# Minibinder mutations against lipoprotein NlpI

The target was lipoprotein NlpI from Marine Group I, possibly a single domain of it.

Target sequence: MSIDKGKSEGGEHDYSNDDELWALVDGFDDLPEDTSFEMAINYYDNALKIKPDHPVLLYRKGGFLCDADNYEEAIKIMDKILEIDSRYVDALFLKSKILSVIGKTEESKECKDRAEKMKEVLFCNQ

Starting binder: MSYQEKKAEKLIKAIESGESSESIARKLLKLFRGGESHQLAQFLRENFVKKGLMTEENVRTIISSVLEGGDDTVETIKSIIEELRSR

Co-folded model of the target and the binder:
Amino acid sequence: MSIDKGKSEGGEHDYSNDDELWALVDGFDDLPEDTSFEMAINYYDNALKIKPDHPVLLYRKGGFLCDADNYEEAIKIMDKILEIDSRYVDALFLKSKILSVIGKTEESKECKDRAEKMKEVLFCNQ
Amino acid sequence: MSYQEKKAEKLIKAIESGESSESIARKLLKLFRGGESHQLAQFLRENFVKKGLMTEENVRTIISSVLEGGDDTVETIKSIIEELRSR
């Protein structure tokens, strides 16, 4: 009887024991300090070949896309993350910030409200 | 020892060695690069809260600041590290 809806046990969103994931993430620090945003994006594209559609790797790519002012692609990645893991609260917050930056104030507010509710469910309430 | 436990031990040793609270706060943020709040929360709970080095309130404060992406996130973590050291 594992059909207990309405809560995450942490296991399905907890990647802490995935040593391969974290080795890929830490390998980014081996890149030169003057690594461009485009080179950083390419690094994570290669990591995604090893772990396809992994939300952590997608989020890191999306962050560098945002840093490179590629807001449309960054939003598409945030949406893809949320299709895979609808409780990926960081993606909701980043999407809200991008929407605000590009002037879509009403969509930004809706996204921020979803993000704040998810934060309360996951981190501040029982 | 797991990958995350090794990271935690390095941070604890940095705290014990007298490394600046700001430097330690920046190292913590670099480890998770903001956007891995689930992993950061679990990391803090397993490696700091369970050892009595942080409280659940400390974790929630860090996570809320990271998620909101404010300019004061480093200062928030720095303050918590200074609280830890004062004990």
């Amino acid at each position: 009887m594992s059909i207990d809806k309405g809560k995450s046990e942490g296991g399905e969103h907890d990647y802490s024991n995935d040593d391969e994931l974290w080795a890929l993430v830490d390998g980014f620090d081996d890149l030169p300090e003057d690594t461009s945003f485009e080179m950083a994006i390419n690094y994570y594209d290669n990591a995604l070949k090893i772990k396809p559609d992994h939300p952590v790797l997608l989020y890191r790519k999306g962050g560098f896309l945002c840093d490179a002012d590629n807001y449309e692609e960054a939003i598409k990645i945030m949406d893809k993350i949320l299709e895979i893991d609808s409780r990926y609260v960081d993606a909701l917050f980043l999407k809200s910030k991008i929407l605000s930056v590009i002037g879509k104030t009403e969509e930004s507010k809706e996204c921020k409200d979803r993000a704040e509710k998810m934060k309360e469910v996951l981190f501040c309430n029982q | 020892m797991s990958y995350q436990e090794k990271k935690a031990e390095k941070l604890i040793k940095a705290i014990e060695s007298g490394e600046s609270s700001e430097s330690i706060a920046r190292k913590l943020l670099k480890l998770f690069r903001g956007g891995e709040s689930h992993q950061l929360a679990q990391f803090l709970r397993e490696n700091f809260v369970k050892k009595g080095l942080m409280t659940e309130e400390n974790v929630r404060t860090i996570i809320s600041s990271v998620l909101e992406g404010g300019d004061d996130t480093v200062e928030t973590i720095k303050s918590i590290i200074e609280e830890l050291r004062s004990r």

All structures and effects on binding described here were computed, and none was measured in a laboratory.

## Trial 1: E36→D and Q42→K

Binder loop residue E36 lay against target W22 and V56 and formed a salt bridge with target R60, while Q42 in helix 3 only grazed target D14 and S16. The double variant was predicted to gain affinity and became the best design so far.

D36 rested on target V56 and Y88, near the like charge of target D90. K42 formed a salt bridge with target D14, a plausible source of the gain, though neither mutation was tested alone.

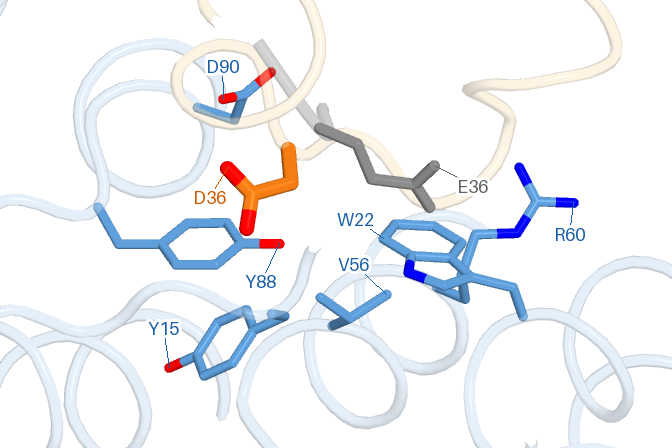
E36→D among target Y15, W22, V56, R60, Y88 and D90, with the old side chain gray, the new one orange and the target's residues blue. Each close-up shows one of several predicted models, with close polar atoms joined by dashes; only those that persist from model to model count as bonds in the text.

## Trial 2: Q4→M and A41→L

Binder Q4 in helix 1 brushed target S16 and W22, and A41 in helix 3 had no steady contact. As a result of Q4→M and A41→L, predicted affinity rose, and both were kept.

M4 settled against target S16 and W22, and L41 reached target L122 and F123. These larger nonpolar side chains probably covered hydrophobic surface that had been poorly filled.

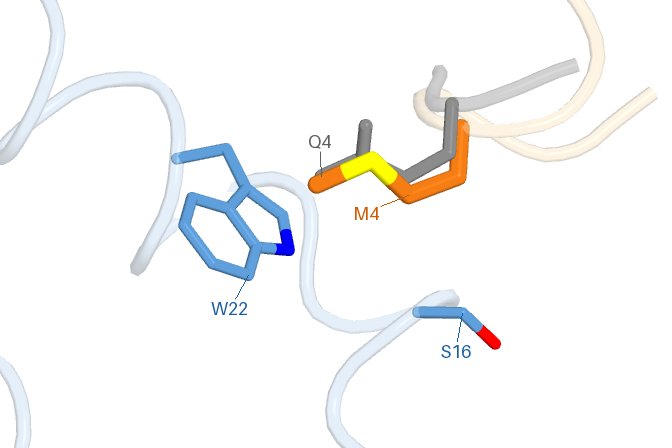
Q4→M beside target S16 and W22.

## Trial 3: H38→L and Q39→E

In binder helix 3, H38 touched target H13 and L122, and Q39 touched target D14, Y15 and W22. Both hydrogen-bonded to the target's backbone. The mutations were expected to leave binding about as it was and were not kept.

L38 lost target H13 but touched L122 and Q126. E39 bonded to the backbone of target Y15 and S16, but sat near the negative D14. Gains and losses may have cancelled.

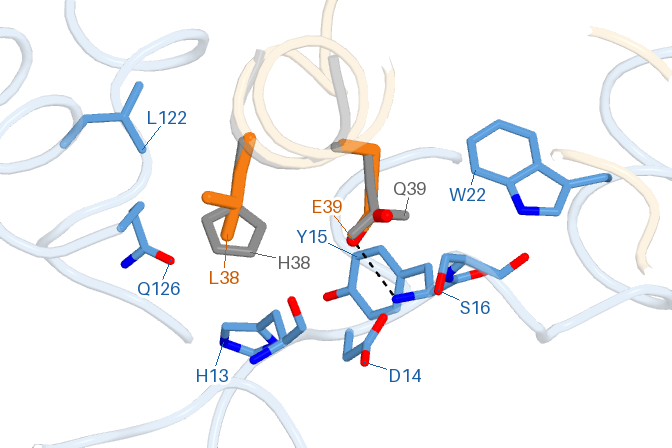
Q39→E and H38→L with target H13, D14, Y15, S16, W22, L122 and Q126.

## Trial 4: K7→Y and I63→V

Binder K7 in helix 1 had no lasting contact, and I63 in helix 4 leaned on target F123. The K7→Y, I63→V variant probably bound about as strongly, according to the prediction, and was set aside.

Y7 found no partner either. V63 still reached target F123, suggesting that a smaller branched side chain sufficed.

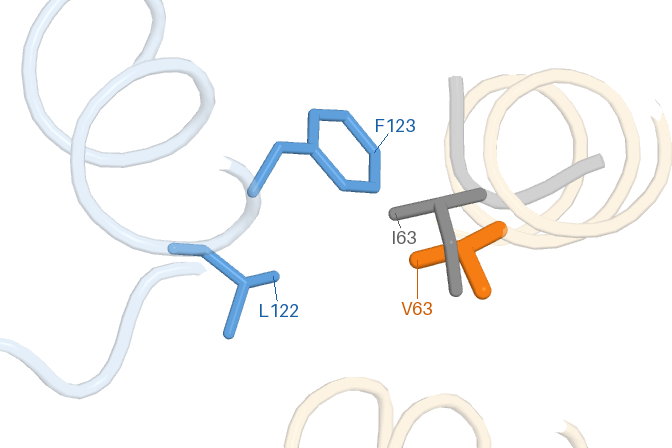
I63→V near target L122 and F123.

## Trial 5: D36→E and Q39→E

Binder D36 now touched target W22 and V56 and paired with target R60, while Q39 lay along target D14, Y15 and W22. With the best design so far as the baseline, the mutations kept predicted affinity roughly level and were dropped.

E36 retained the contacts with target W22 and R60, so the two acids seemed interchangeable here. E39 bonded to the backbone of target S16, perhaps offsetting repulsion from D14.

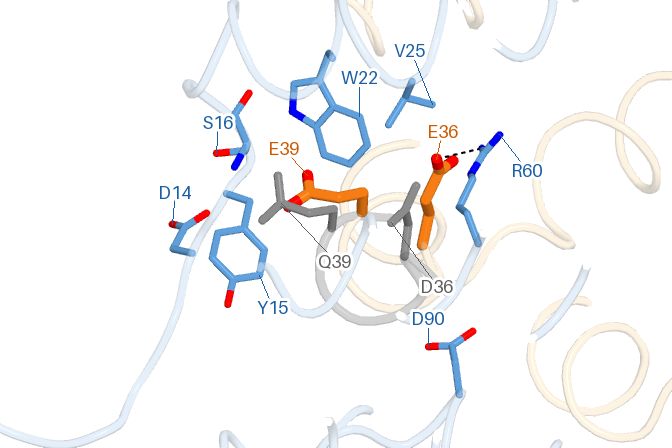
Q39→E and D36→E with target D14, Y15, S16, W22, V25, R60 and D90.

## Trial 6: Y3→K, K7→Y and L31→I

Binder Y3 in helix 1 rested on target D19 and W22 and hydrogen-bonded to D26. K7 had no steady partner, and L31 in helix 2 skimmed target R60. For the triple variant, the computed strength of binding persisted, and the best design so far stood.

K3 and I31 made only glancing contacts, and Y7 no steady ones. The tyrosine at position 3 was apparently dispensable despite its contacts.

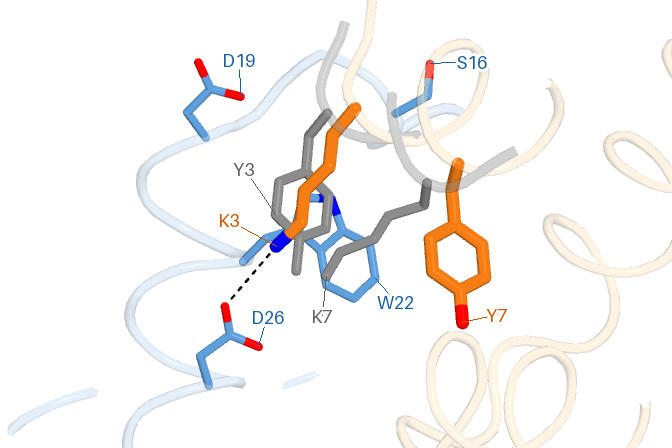
Y3→K and K7→Y with target S16, D19, W22 and D26.

## Trial 7: L31→I and G35→T

Binder L31 scarcely reached target R60, and the backbone of loop residue G35 hydrogen-bonded to target Y88 and D90. The double variant was predicted to keep about the same affinity and was not adopted.

I31 had no steady contact. T35 gave up the backbone bonds but lay against target W22, which may have compensated.

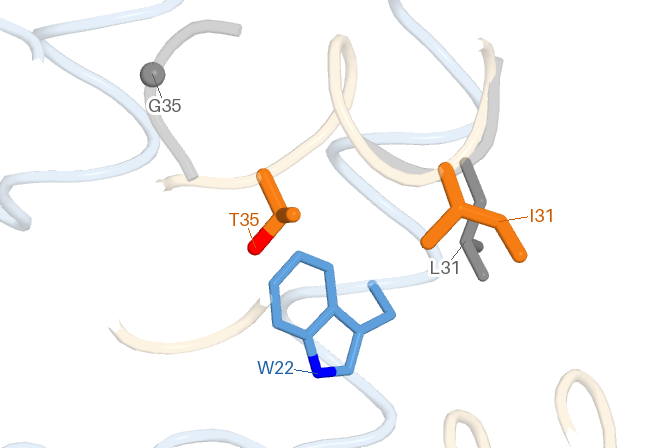
G35→T and L31→I near target W22, with the old binder laid onto the new pose.

## Trial 8: S37→R and Q39→R

Binder S37, at the start of helix 3, hydrogen-bonded to target D90 through both backbone and side chain. Q39 bonded to the backbone of target Y15. As a result of S37→R and Q39→R, predicted affinity was lost, and both were discarded.

R37 lay against target Y88, V89 and L122, and R39 against target S16 and W22, without the former hydrogen bonds. Despite the acids nearby, neither formed a salt bridge. Long arginines probably could not reproduce the close polar fit.

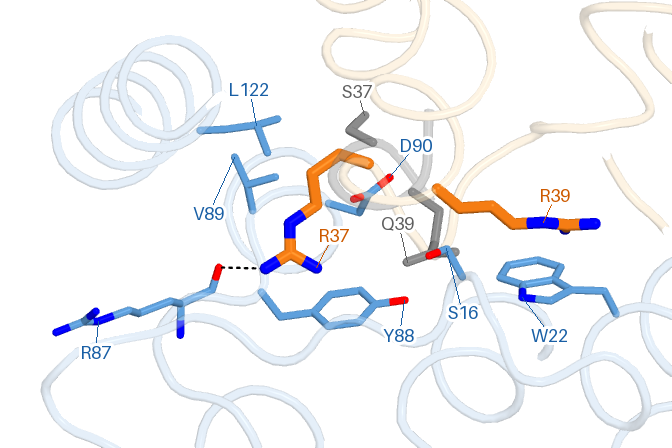
S37→R and Q39→R with target S16, W22, R87, Y88, V89, D90 and L122.

## Trial 9: D36→A

Binder D36 touched target W22 and V56 and formed a salt bridge with target R60. D36→A was expected to improve binding and was carried forward.

A36 kept only the contact with target W22, while binder K7 regained a salt bridge with target D26. The acid at position 36 may have cost more than its salt bridge returned, since it had to shed water near the hydrophobic W22 and the negative D90 of the target.

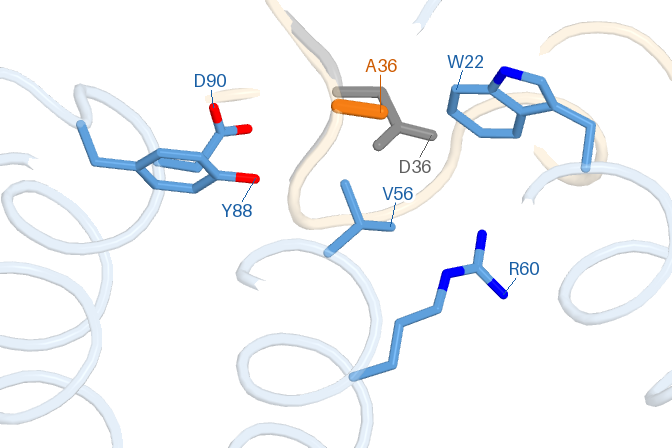
D36→A with target W22, V56, R60, Y88 and D90.

## Trial 10: F32→W

Binder F32 in helix 2 rested against target W22. The F32→W variant was modelled as binding about as strongly and was not kept.

W32 moved to target Y59 and hydrogen-bonded to D90, while binder A36 also lost touch with target W22. This looked like an even exchange of contacts.

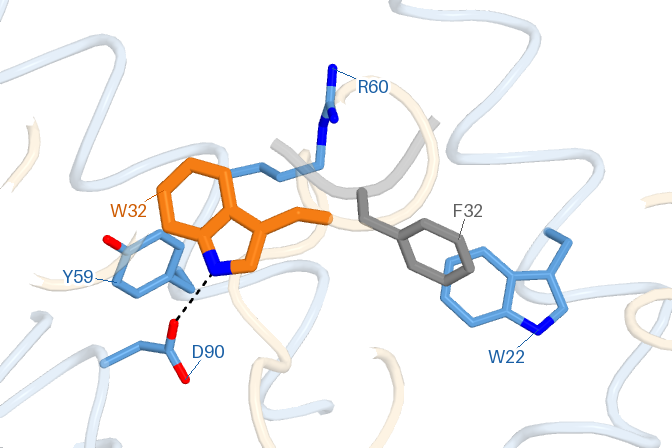
F32→W with target W22, Y59, R60 and D90.

## Trial 11: Y3→K and R33→G

Binder Y3 touched target D19, W22 and D26. R33 in helix 2 paired with target D29 and bonded through its backbone to target R60, whose positive charge lay close to its own. Against the best design so far, the mutations raised predicted affinity, and both were retained.

K3 only brushed target D19 and A23. G33 kept the backbone bond and shed both the salt bridge and the like-charge pairing. Relief of that repulsion was a possible cause, as Y3→K had brought no gain in trial 6, but R33→G was never isolated.

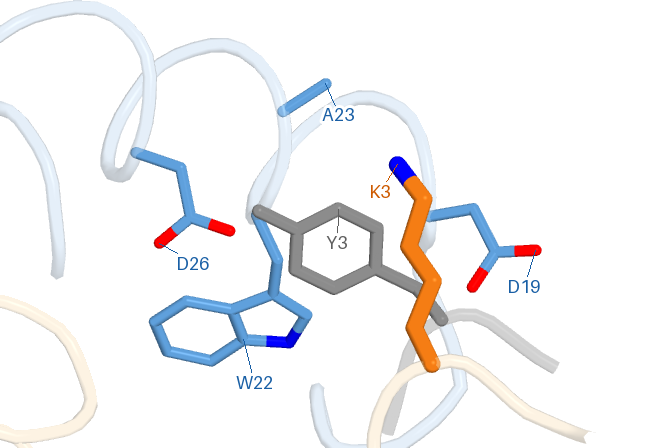
Y3→K with target D19, W22, A23 and D26.

## Trial 12: K7→Y, Q39→E and R60→K

Binder K7 formed a salt bridge with target D26, and Q39 touched target Y15, S16 and W22. The binder's own R60, in helix 4, lay on target F123 and bonded to its backbone. For this variant, the predicted strength of binding grew, and it became the best design so far.

Y7 had no steady contact, and K60 kept only the packing on target F123. E39 added a bond to the backbone of target Y15, though near D14. Elsewhere, binder K3 met target D19 and L31 met target W22. The contacts did not clearly explain the gain, and K7→Y and Q39→E had both appeared in neutral trials.

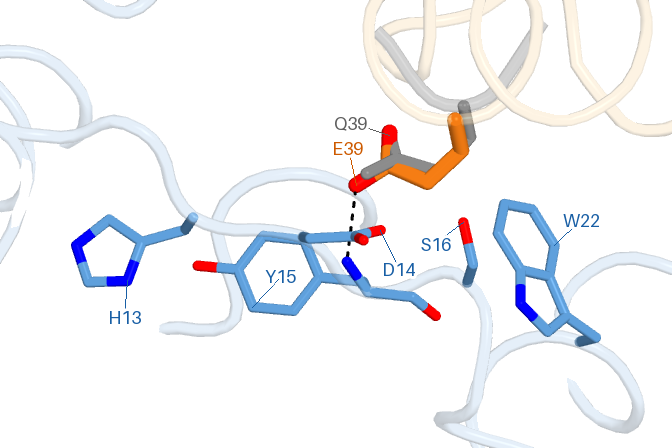
Q39→E with target H13, D14, Y15, S16 and W22.

## Trial 13: E16→A and I63→V

Binder E16 in helix 1 had no steady contact, and I63 touched target F123. The double variant kept roughly its predicted affinity and was left behind.

A16 made no contact either, and V63 again reached target F123, so the interface probably changed too little to matter.

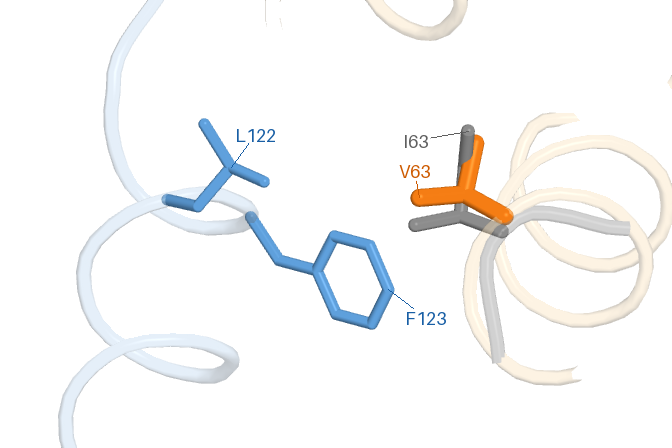
I63→V beside target L122 and F123.

## Trial 14: M4→R, A36→E and S37→A

Binder M4 and A36 both touched target W22, and S37 made its backbone and side-chain bonds to target D90. As a result of the three mutations, predicted affinity fell sharply, and none was kept.

R4 and E36 still touched target W22, and E36 paired with target R60. A37 retained only the backbone bond to target D90. Loss of the serine hydroxyl would fit trial 8, and the cost of a returning acid would fit trial 9, but the causes could not be separated.

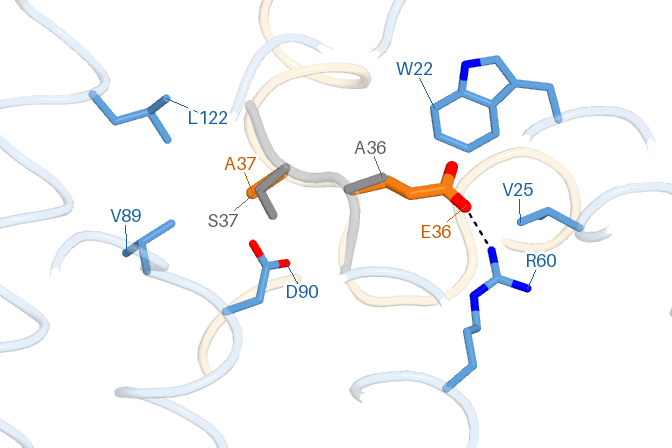
A36→E and S37→A with target W22, V25, R60, V89, D90 and L122.

## Trial 15: L67→R and G69→M

Binder L67 in helix 4 sat against target V89, D90, F93 and K119, and loop residue G69 grazed target K97. The mutations were expected to weaken binding greatly and were rejected.

R67 paired with target D90 but lost V89, while M69 touched target F93, L94 and K97. Binder H38 and L41 both lost target L122. A charge in this partly hydrophobic site may have unseated the neighboring helix, though replacing the flexible glycine could also have contributed.

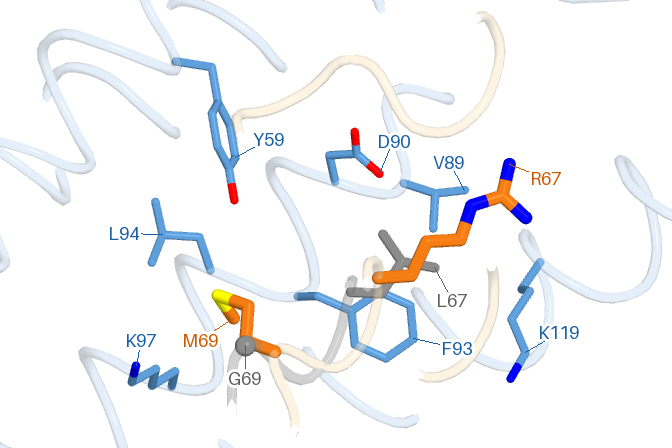
L67→R and G69→M with target Y59, V89, D90, F93, L94, K97 and K119.

## Trial 16: G35→N

The backbone of binder G35 hydrogen-bonded to target Y88. The G35→N variant was predicted to bind far less strongly and was discarded.

N35 kept that bond and pressed against target Y59 and R60. Binder M4 and L31 lost target W22, and K30 lost its backbone bond to target R60. Threonine had been tolerated in an earlier design, facing W22, so the trouble probably lay in where the asparagine pointed or in how the loop had since settled.

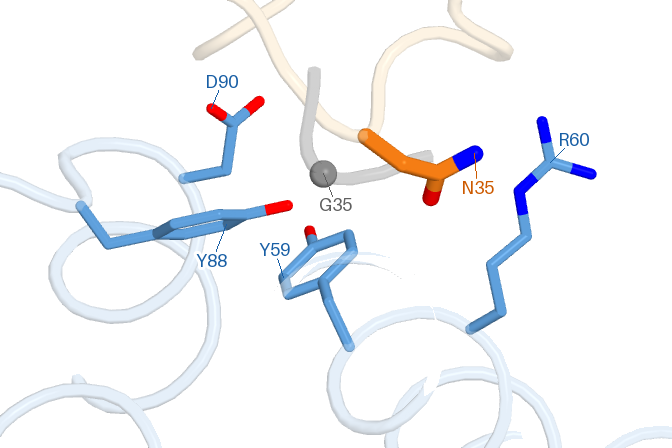
G35→N with target Y59, R60, Y88 and D90.

## The final design

The best design overall came from trial 12. It carried Y3→K, Q4→M, K7→Y, R33→G, E36→A, Q39→E, A41→L, Q42→K and R60→K, and was predicted to bind far better than the start, with a confidently modelled interface.

Final binder: MSKMEKYAEKLIKAIESGESSESIARKLLKLFGGGASHELLKFLRENFVKKGLMTEENVKTIISSVLEGGDDTVETIKSIIEELRSR

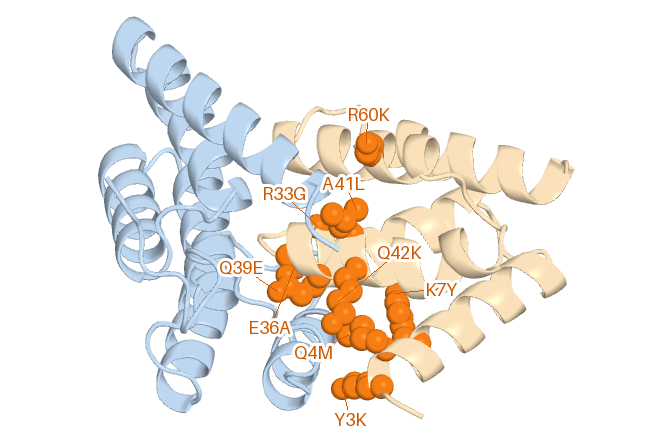
The whole final complex, with the target pale blue, the binder pale orange and side chains that differ from the start as orange spheres.

## What the predictions favored

The predictions favored nonpolar cover in two regions. Binder M4, L31, F32 and A36 gathered around target W22. Binder L41, I63 (or valine) and L67 covered the surface formed by target L122, F123, V89 and F93.

Between these regions, the favored designs had a compact loop, with glycine at 35, alanine at 36 and S37 hydrogen-bonding to target D90. Along the target's H13 to S16 loop, they had H38, glutamine or glutamate at 39 to bond to the backbone, and K42 to pair with D14. Binder positions 3 and 7 were permissive.

The clearest things to avoid were asparagine at 35 and aspartate in place of alanine at 36. Replacing S37 or putting arginine at 67 also accompanied predicted losses, although only in combination with other mutations. A new salt bridge was no assurance of better predicted binding when nearby packing or hydrogen bonds were lost.